The target was galactose oxidase from Brevibacillus reuszeri, possibly a single domain of it.

Target sequence: MELLGEVTSPEPEPEPEPEPTGDHTLLVIKMISGLEKEFDLTSTEVDTFIDWYNNRADGRGKETYMFEKDMKGPFTARKDYVAFSKIQSFEVMEYSK

Starting antibody Fv, numbered sequentially along each chain: VH: QVQLVQSGAEVKKPGSSVKVSCKASGYRFTYFNLHWVRQAPGQGLEWMGWIYPGKGDTQYNEKFKGRVTITADKSTSTAYMELSSLRSEDTAVYYCARLEHSFSYWGQGTTVTVSS VL: DIQMTQSPSSLSASVGDRVTITCKASQNIGSFLAWYQQKPGKAPKSLISSASLLQSGVPSRFSGSGSGTDFTLTISSLQPEDFATYFCQQNLKSPKTFGQGTKVEIK

All structures and outcomes here were predicted by computation, and none was measured experimentally.

## Mutant 1: VH 99

VH L99→G, in CDR-H3, was predicted to improve binding and became the current lead. Neither residue contacted the target steadily, so the effect was probably indirect, perhaps through greater loop flexibility. The pose shifted, bringing VH E100 against target A57. VH R28 and Y31 lost their bonds to target E94, and VH H101 no longer rested against target I87.

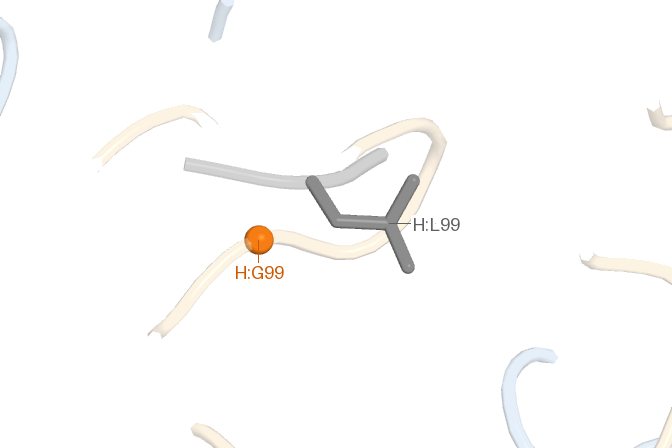
VH L99→G, with no target residue near enough to draw; close-ups show old side chains in gray, new ones in orange and target residues in blue. The close-ups each come from a single predicted structure, whose polar contacts are dashed; a bond that most other predictions lack is treated as absent in the text.

## Mutant 2: VH 27

With VH Y27→M, in CDR-H1, predicted affinity was lower. The tyrosine had made no stable target contact, and the mutant could not be placed reliably, so contacts did not explain the result. The ring may have supported the loop's shape.

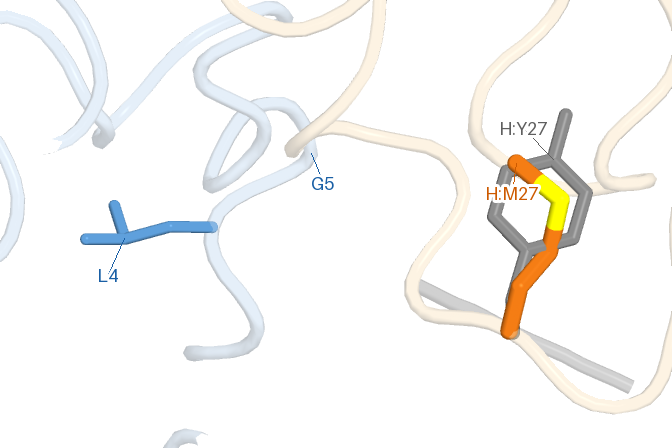
VH Y27→M with target L4 and G5.

## Mutant 3: VL 93

VL K93→Y, in CDR-L3, was expected to hurt binding substantially. The lysine had only grazed target D58 and G59, and the mutant's pose was uncertain. Losing a positive charge near an aspartate may have mattered.

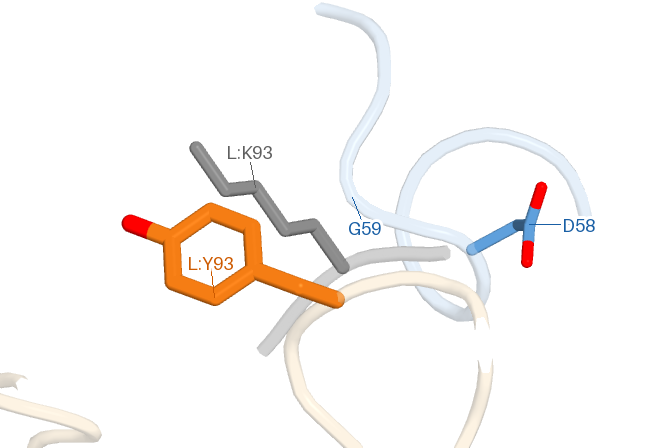
VL K93→Y with target D58 and G59.

## Mutant 4: VH 33

VH N33→H, in CDR-H1, was predicted to bind better and was carried forward. The asparagine had lain against target N54 and formed a hydrogen bond to it through the backbone. Histidine kept only the packing, but the pose moved and the salt bridge between VH R28 and target E94 returned. The broader, still polar ring may have fitted this helix face better.

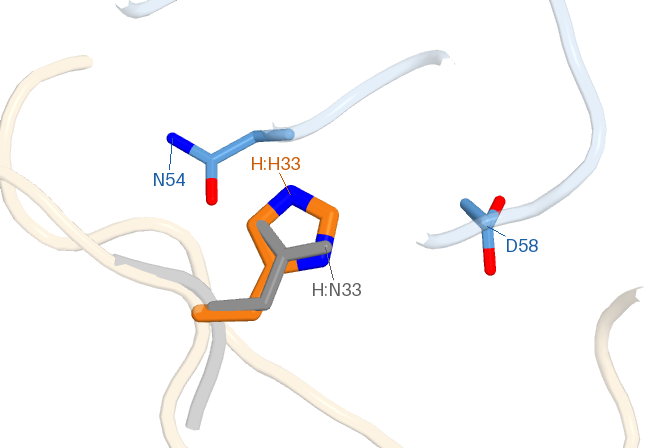
VH N33→H with target N54 and D58.

## Mutant 5: VH 31 and VL 94

Predicted binding was reduced by VH Y31→F (CDR-H1) together with VL S94→A (CDR-L3). Phenylalanine preserved the tyrosine's packing against target I50 and V92 and its backbone hydrogen bond to target N54. Alanine could not replace the serine's hydrogen bond to target D58. That loss was a plausible cause, although the mutations were not separated.

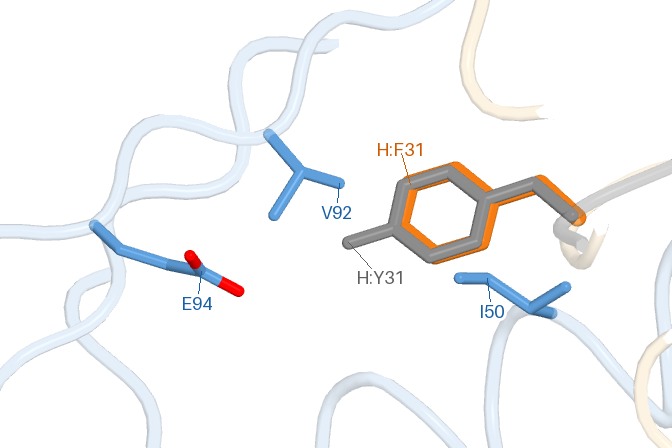
VH Y31→F with target I50, V92 and E94.

## Mutant 6: VH 32

VH F32→I, in CDR-H1, was predicted to impair binding severely. The phenylalanine had nestled against target Y53 and F90, and no dependable pose emerged without it. Isoleucine is also hydrophobic, which suggested that this aromatic patch needed the reach and flat face of a ring.

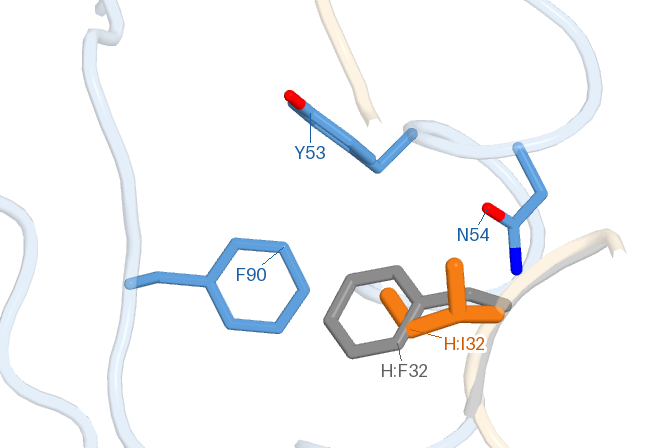
VH F32→I with target Y53, N54 and F90.

## Mutant 7: VL 91 and VL 93

Combining VL N91→Y and VL K93→L in CDR-L3 gave a much lower predicted affinity. The asparagine had brushed target A57 and the lysine target D58 and G59, whereas the mutant's placement was unresolved. Both replacements of VL K93 removed its charge, a possible common cause, but crowding by the new tyrosine could also have contributed.

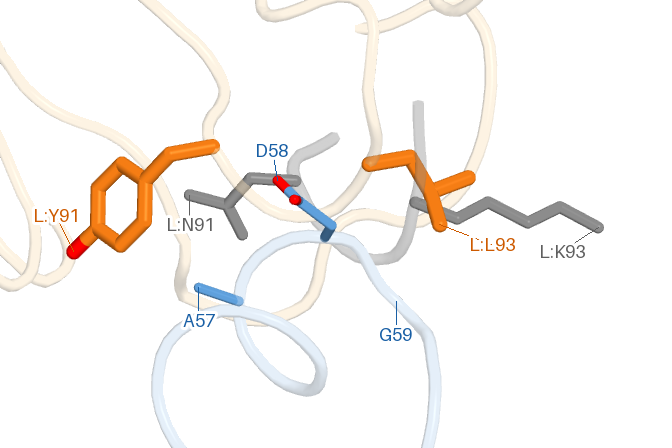
VL N91→Y and K93→L with target A57, D58 and G59.

## Mutant 8: VH 100

VH E100→F, in CDR-H3, was predicted to bind far worse. The glutamate had rested against target Y53 and A57. In a shifted pose, phenylalanine met target Y53 and F90 instead, while VH F32 lost contact with Y53. The added ring appeared to compete for a patch that VH F32 already occupied.

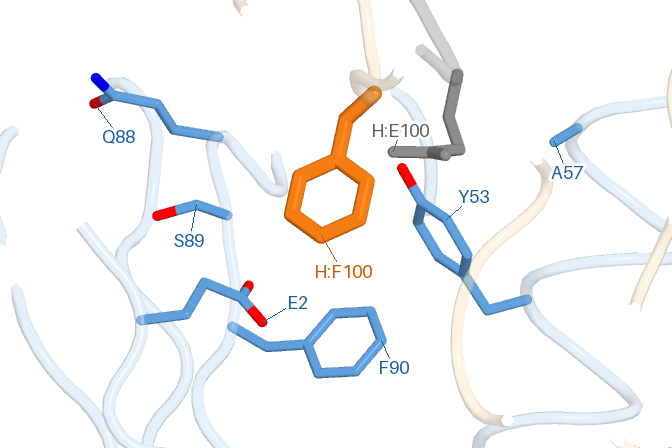
VH E100→F with target Y53, A57 and F90 among the residues drawn.

## Mutant 9: VH 31

Predicted binding was sharply reduced by VH Y31→R. The tyrosine had covered target I50 and V92, and the arginine mutant had no reliable pose. A flexible, charged side chain probably suited this hydrophobic surface poorly, despite the nearby target E94.

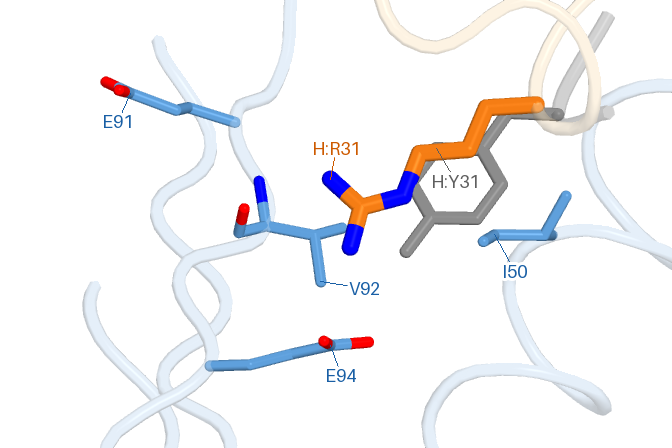
VH Y31→R laid onto the earlier design's pose, with target I50, E91, V92 and E94.

## Mutant 10: VH 33 and VH 100

The reversion VH H33→N, paired with VH E100→Q, was expected to hurt binding greatly. Asparagine still touched target N54, and glutamine kept the contact with target Y53 but not A57. As the pose changed, VH F32 left target Y53 and VH Y31 gained a hydrogen bond to target E94. Because the reversion undid an earlier gain, glutamine could not take all the blame, although both replacements of VH E100 coincided with the same lost contacts.

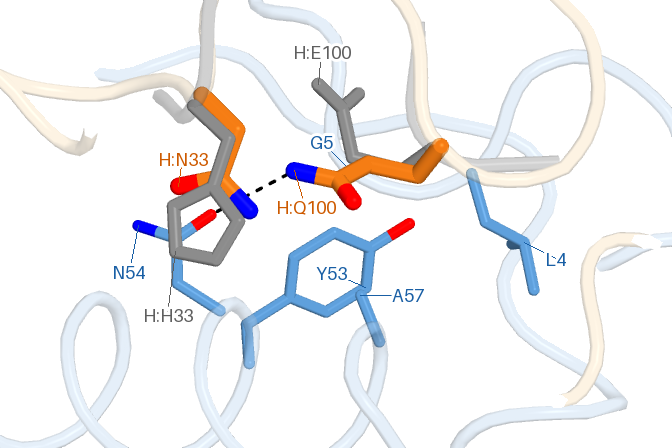
VH H33→N and E100→Q, with the old binder laid onto the new pose and target Y53, N54 and A57 among the residues drawn.

## Mutant 11: VH 101

For VH H101→Q, in CDR-H3, predicted affinity was far lower. The histidine had lain against target F84 and hydrogen-bonded to the backbone of target I87. The mutant could not be positioned with confidence. Glutamine can form hydrogen bonds too, so the ring's shape was probably important.

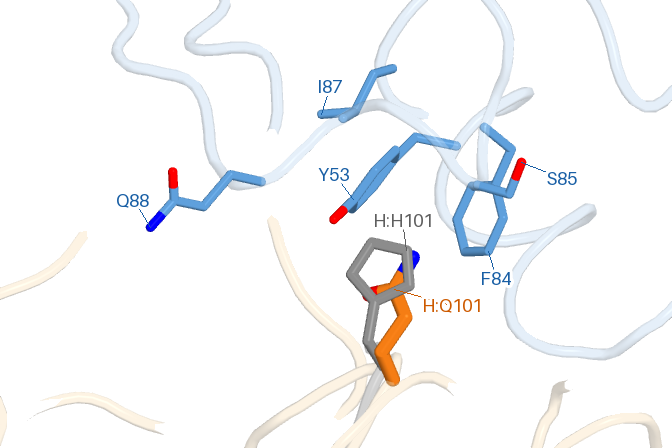
VH H101→Q laid onto the earlier design's pose, with target Y53, F84, S85, I87 and Q88.

## Mutant 12: VH 32

VH F32→N was predicted to impair binding strongly. The contacts with target Y53 and F90 gave way to a faint one with target N54. The pose shifted, breaking the salt bridge from VH R28 to target E94 and bringing VL F32 against target S85. Like the isoleucine result, this pointed to a need for an aromatic ring.

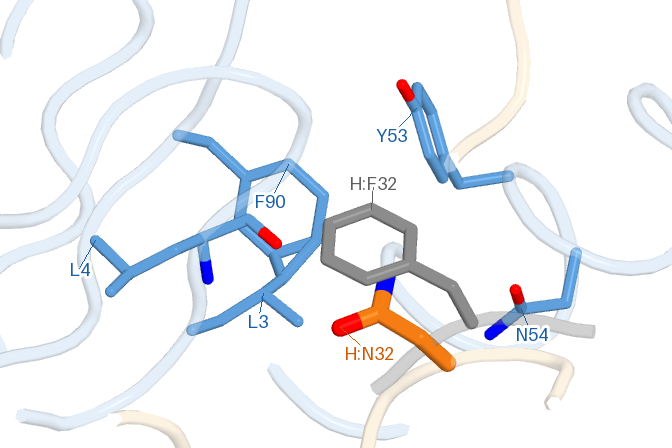
VH F32→N with target L3, L4, Y53, N54 and F90.

## Mutant 13: VH 59 and VH 101

A mutant carrying VH Q59→R (CDR-H2) and VH H101→V was predicted to bind much worse. The glutamine had scarcely reached target D58; arginine packed against it and formed a salt bridge, but also approached the like-charged target R60. Valine lost the histidine's F84 packing and I87 hydrogen bond, only skimming target Y53, I87 and Q88.

VH F32 lost target Y53 and VH E100 lost target A57, while VL F32 and L53 gained target S85 and Q88, respectively. Given mutant 11, removing the histidine could have accounted for the outcome, leaving the arginine's effect unknown.

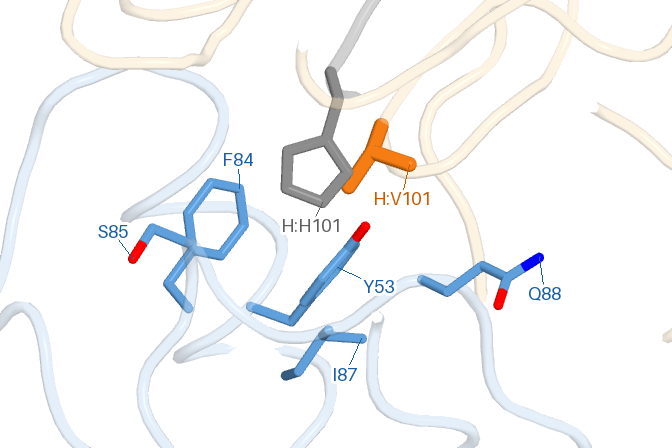
VH H101→V with target Y53, F84, S85, I87 and Q88.

## Mutant 14: VH 31

VH Y31→L was expected to hurt binding considerably. No trustworthy pose replaced the one in which tyrosine covered target I50 and V92. Together with the arginine result, this suggested that a flat ring mattered more than hydrophobicity alone.

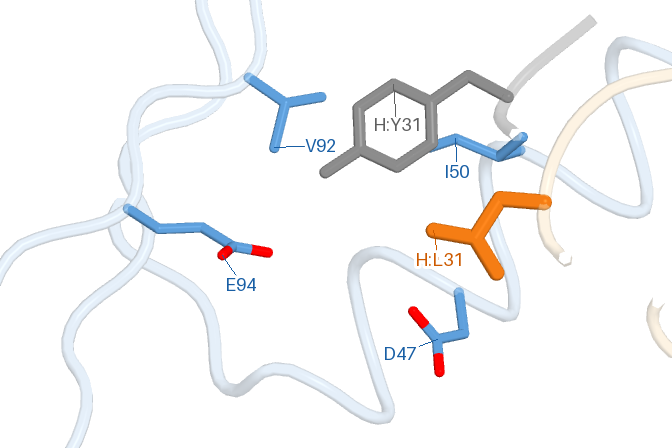
VH Y31→L with target D47, I50, V92 and E94.

## Mutant 15: VL 96

With VL K96→E, in CDR-L3, predicted binding was greatly reduced. The lysine had donated a hydrogen bond to the backbone of target A57, and the mutant's pose remained in doubt. Glutamate cannot donate that bond and would probably be repelled by the neighboring target D58.

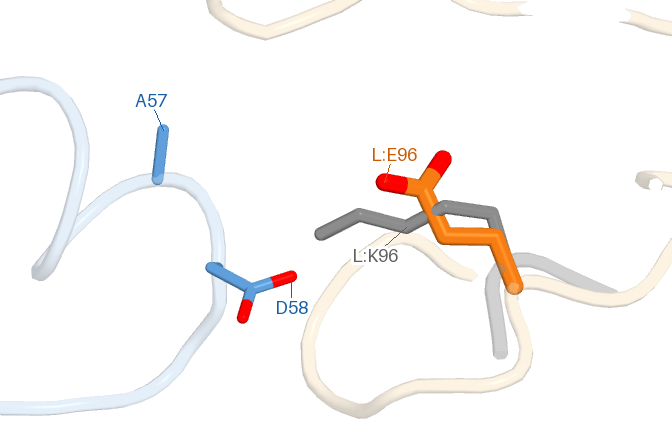
VL K96→E laid onto the earlier design's pose, with target A57 and D58.

## Mutant 16: VH 31 and VH 54

Predicted binding was greatly improved by VH Y31→H with VH G54→K (CDR-H2), and this mutant became the current lead. Histidine retained the packing against target I50 and V92 and the backbone hydrogen bond to target N54. Whereas glycine had made no lasting contact, lysine lay along target D47, hydrogen-bonded to its backbone and formed salt bridges with target D47 and D51.

Elsewhere, VH Y52 gained contact with target I50, and VH E100 hydrogen-bonded to target Y53. VH R28 exchanged its salt bridge to target E94 for a hydrogen bond to the backbone of target V92. Pairing a cation with the acidic helix was an attractive explanation, but neither mutation was tested alone.

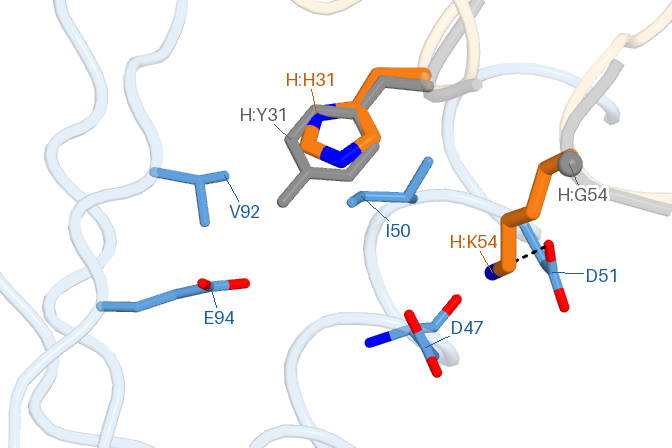
VH Y31→H and G54→K with target D47, I50, D51, V92 and E94.

## Mutant 17: VH 54

VH K54→R left predicted binding essentially unchanged, and lysine was retained. Arginine kept the packing against target D47 and the salt bridges to D47 and D51, but not the backbone hydrogen bond. VH R28 regained its salt bridge to target E94, VH Y52 traded target I50 for D51, and VH E100 lost its hydrogen bond to target Y53. Either long cation seemed to suit the site.

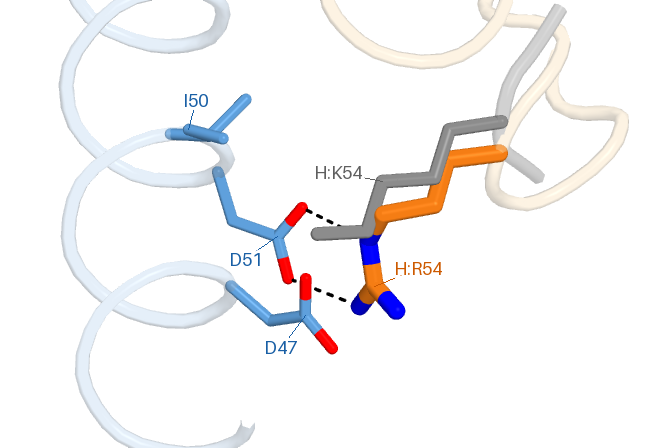
VH K54→R with target D47, I50 and D51.

## Mutant 18: VH 59

Predicted affinity was about the same with VH Q59→D, which was not adopted. The glutamine had only grazed target D58 and R60. Aspartate placed a like charge near D58, and VH Y52 lost contact with target I50. The absence of a clear penalty suggested a peripheral position.

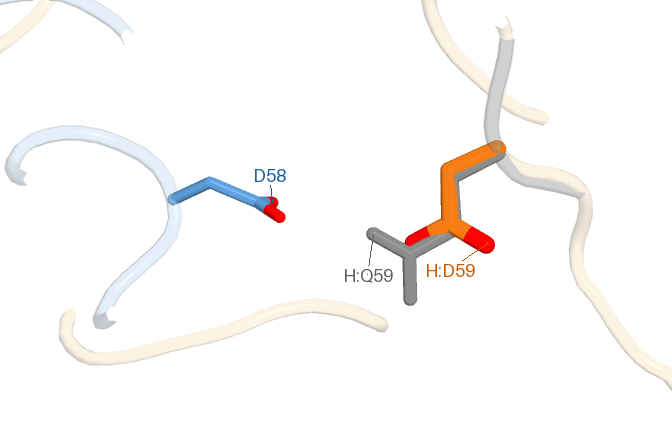
VH Q59→D with target D58, the old binder laid onto the new pose.

## Final design and target preferences

The best design was mutant 16, carrying VH Y31→H, N33→H, G54→K and L99→G. It had a confidently modelled interface and was predicted to bind far better than the starting Fv.

Final sequence: VH: QVQLVQSGAEVKKPGSSVKVSCKASGYRFTHFHLHWVRQAPGQGLEWMGWIYPKKGDTQYNEKFKGRVTITADKSTSTAYMELSSLRSEDTAVYYCARGEHSFSYWGQGTTVTVSS VL: DIQMTQSPSSLSASVGDRVTITCKASQNIGSFLAWYQQKPGKAPKSLISSASLLQSGVPSRFSGSGSGTDFTLTISSLQPEDFATYFCQQNLKSPKTFGQGTKVEIK

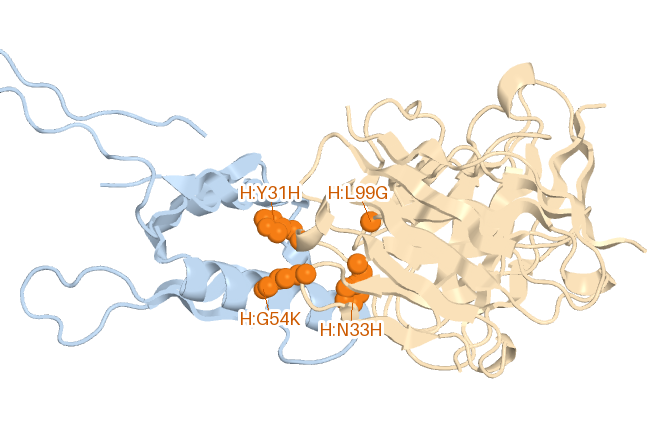
The final complex, with the target in pale blue, the binder in pale orange and side chains that differ from the start as orange spheres.

The predictions favored rings at the core of the interface: tyrosine or histidine at VH 31 over target I50 and V92, phenylalanine at VH 32 against Y53 and F90, histidine at VH 33 against N54, and histidine at VH 101 between F84 and the I87 backbone. They also favored glycine at VH 99 and glutamate at VH 100, beside target Y53 and A57.

The acidic face of the target helix appeared to suit cations and hydrogen-bond donors. Lysine or arginine at VH 54 paired with target D47 and D51, while VL S94 and K96 engaged target D58 and the A57 backbone. VH W50, Y52 and K55 also contacted this helix but were never varied.

The predictions argued against replacing the core rings with non-aromatic side chains, adding a ring at VH 100 or reversing the charge at VL 96. They also favored keeping VH Y27 and VL K93, although neither made much direct contact with the target.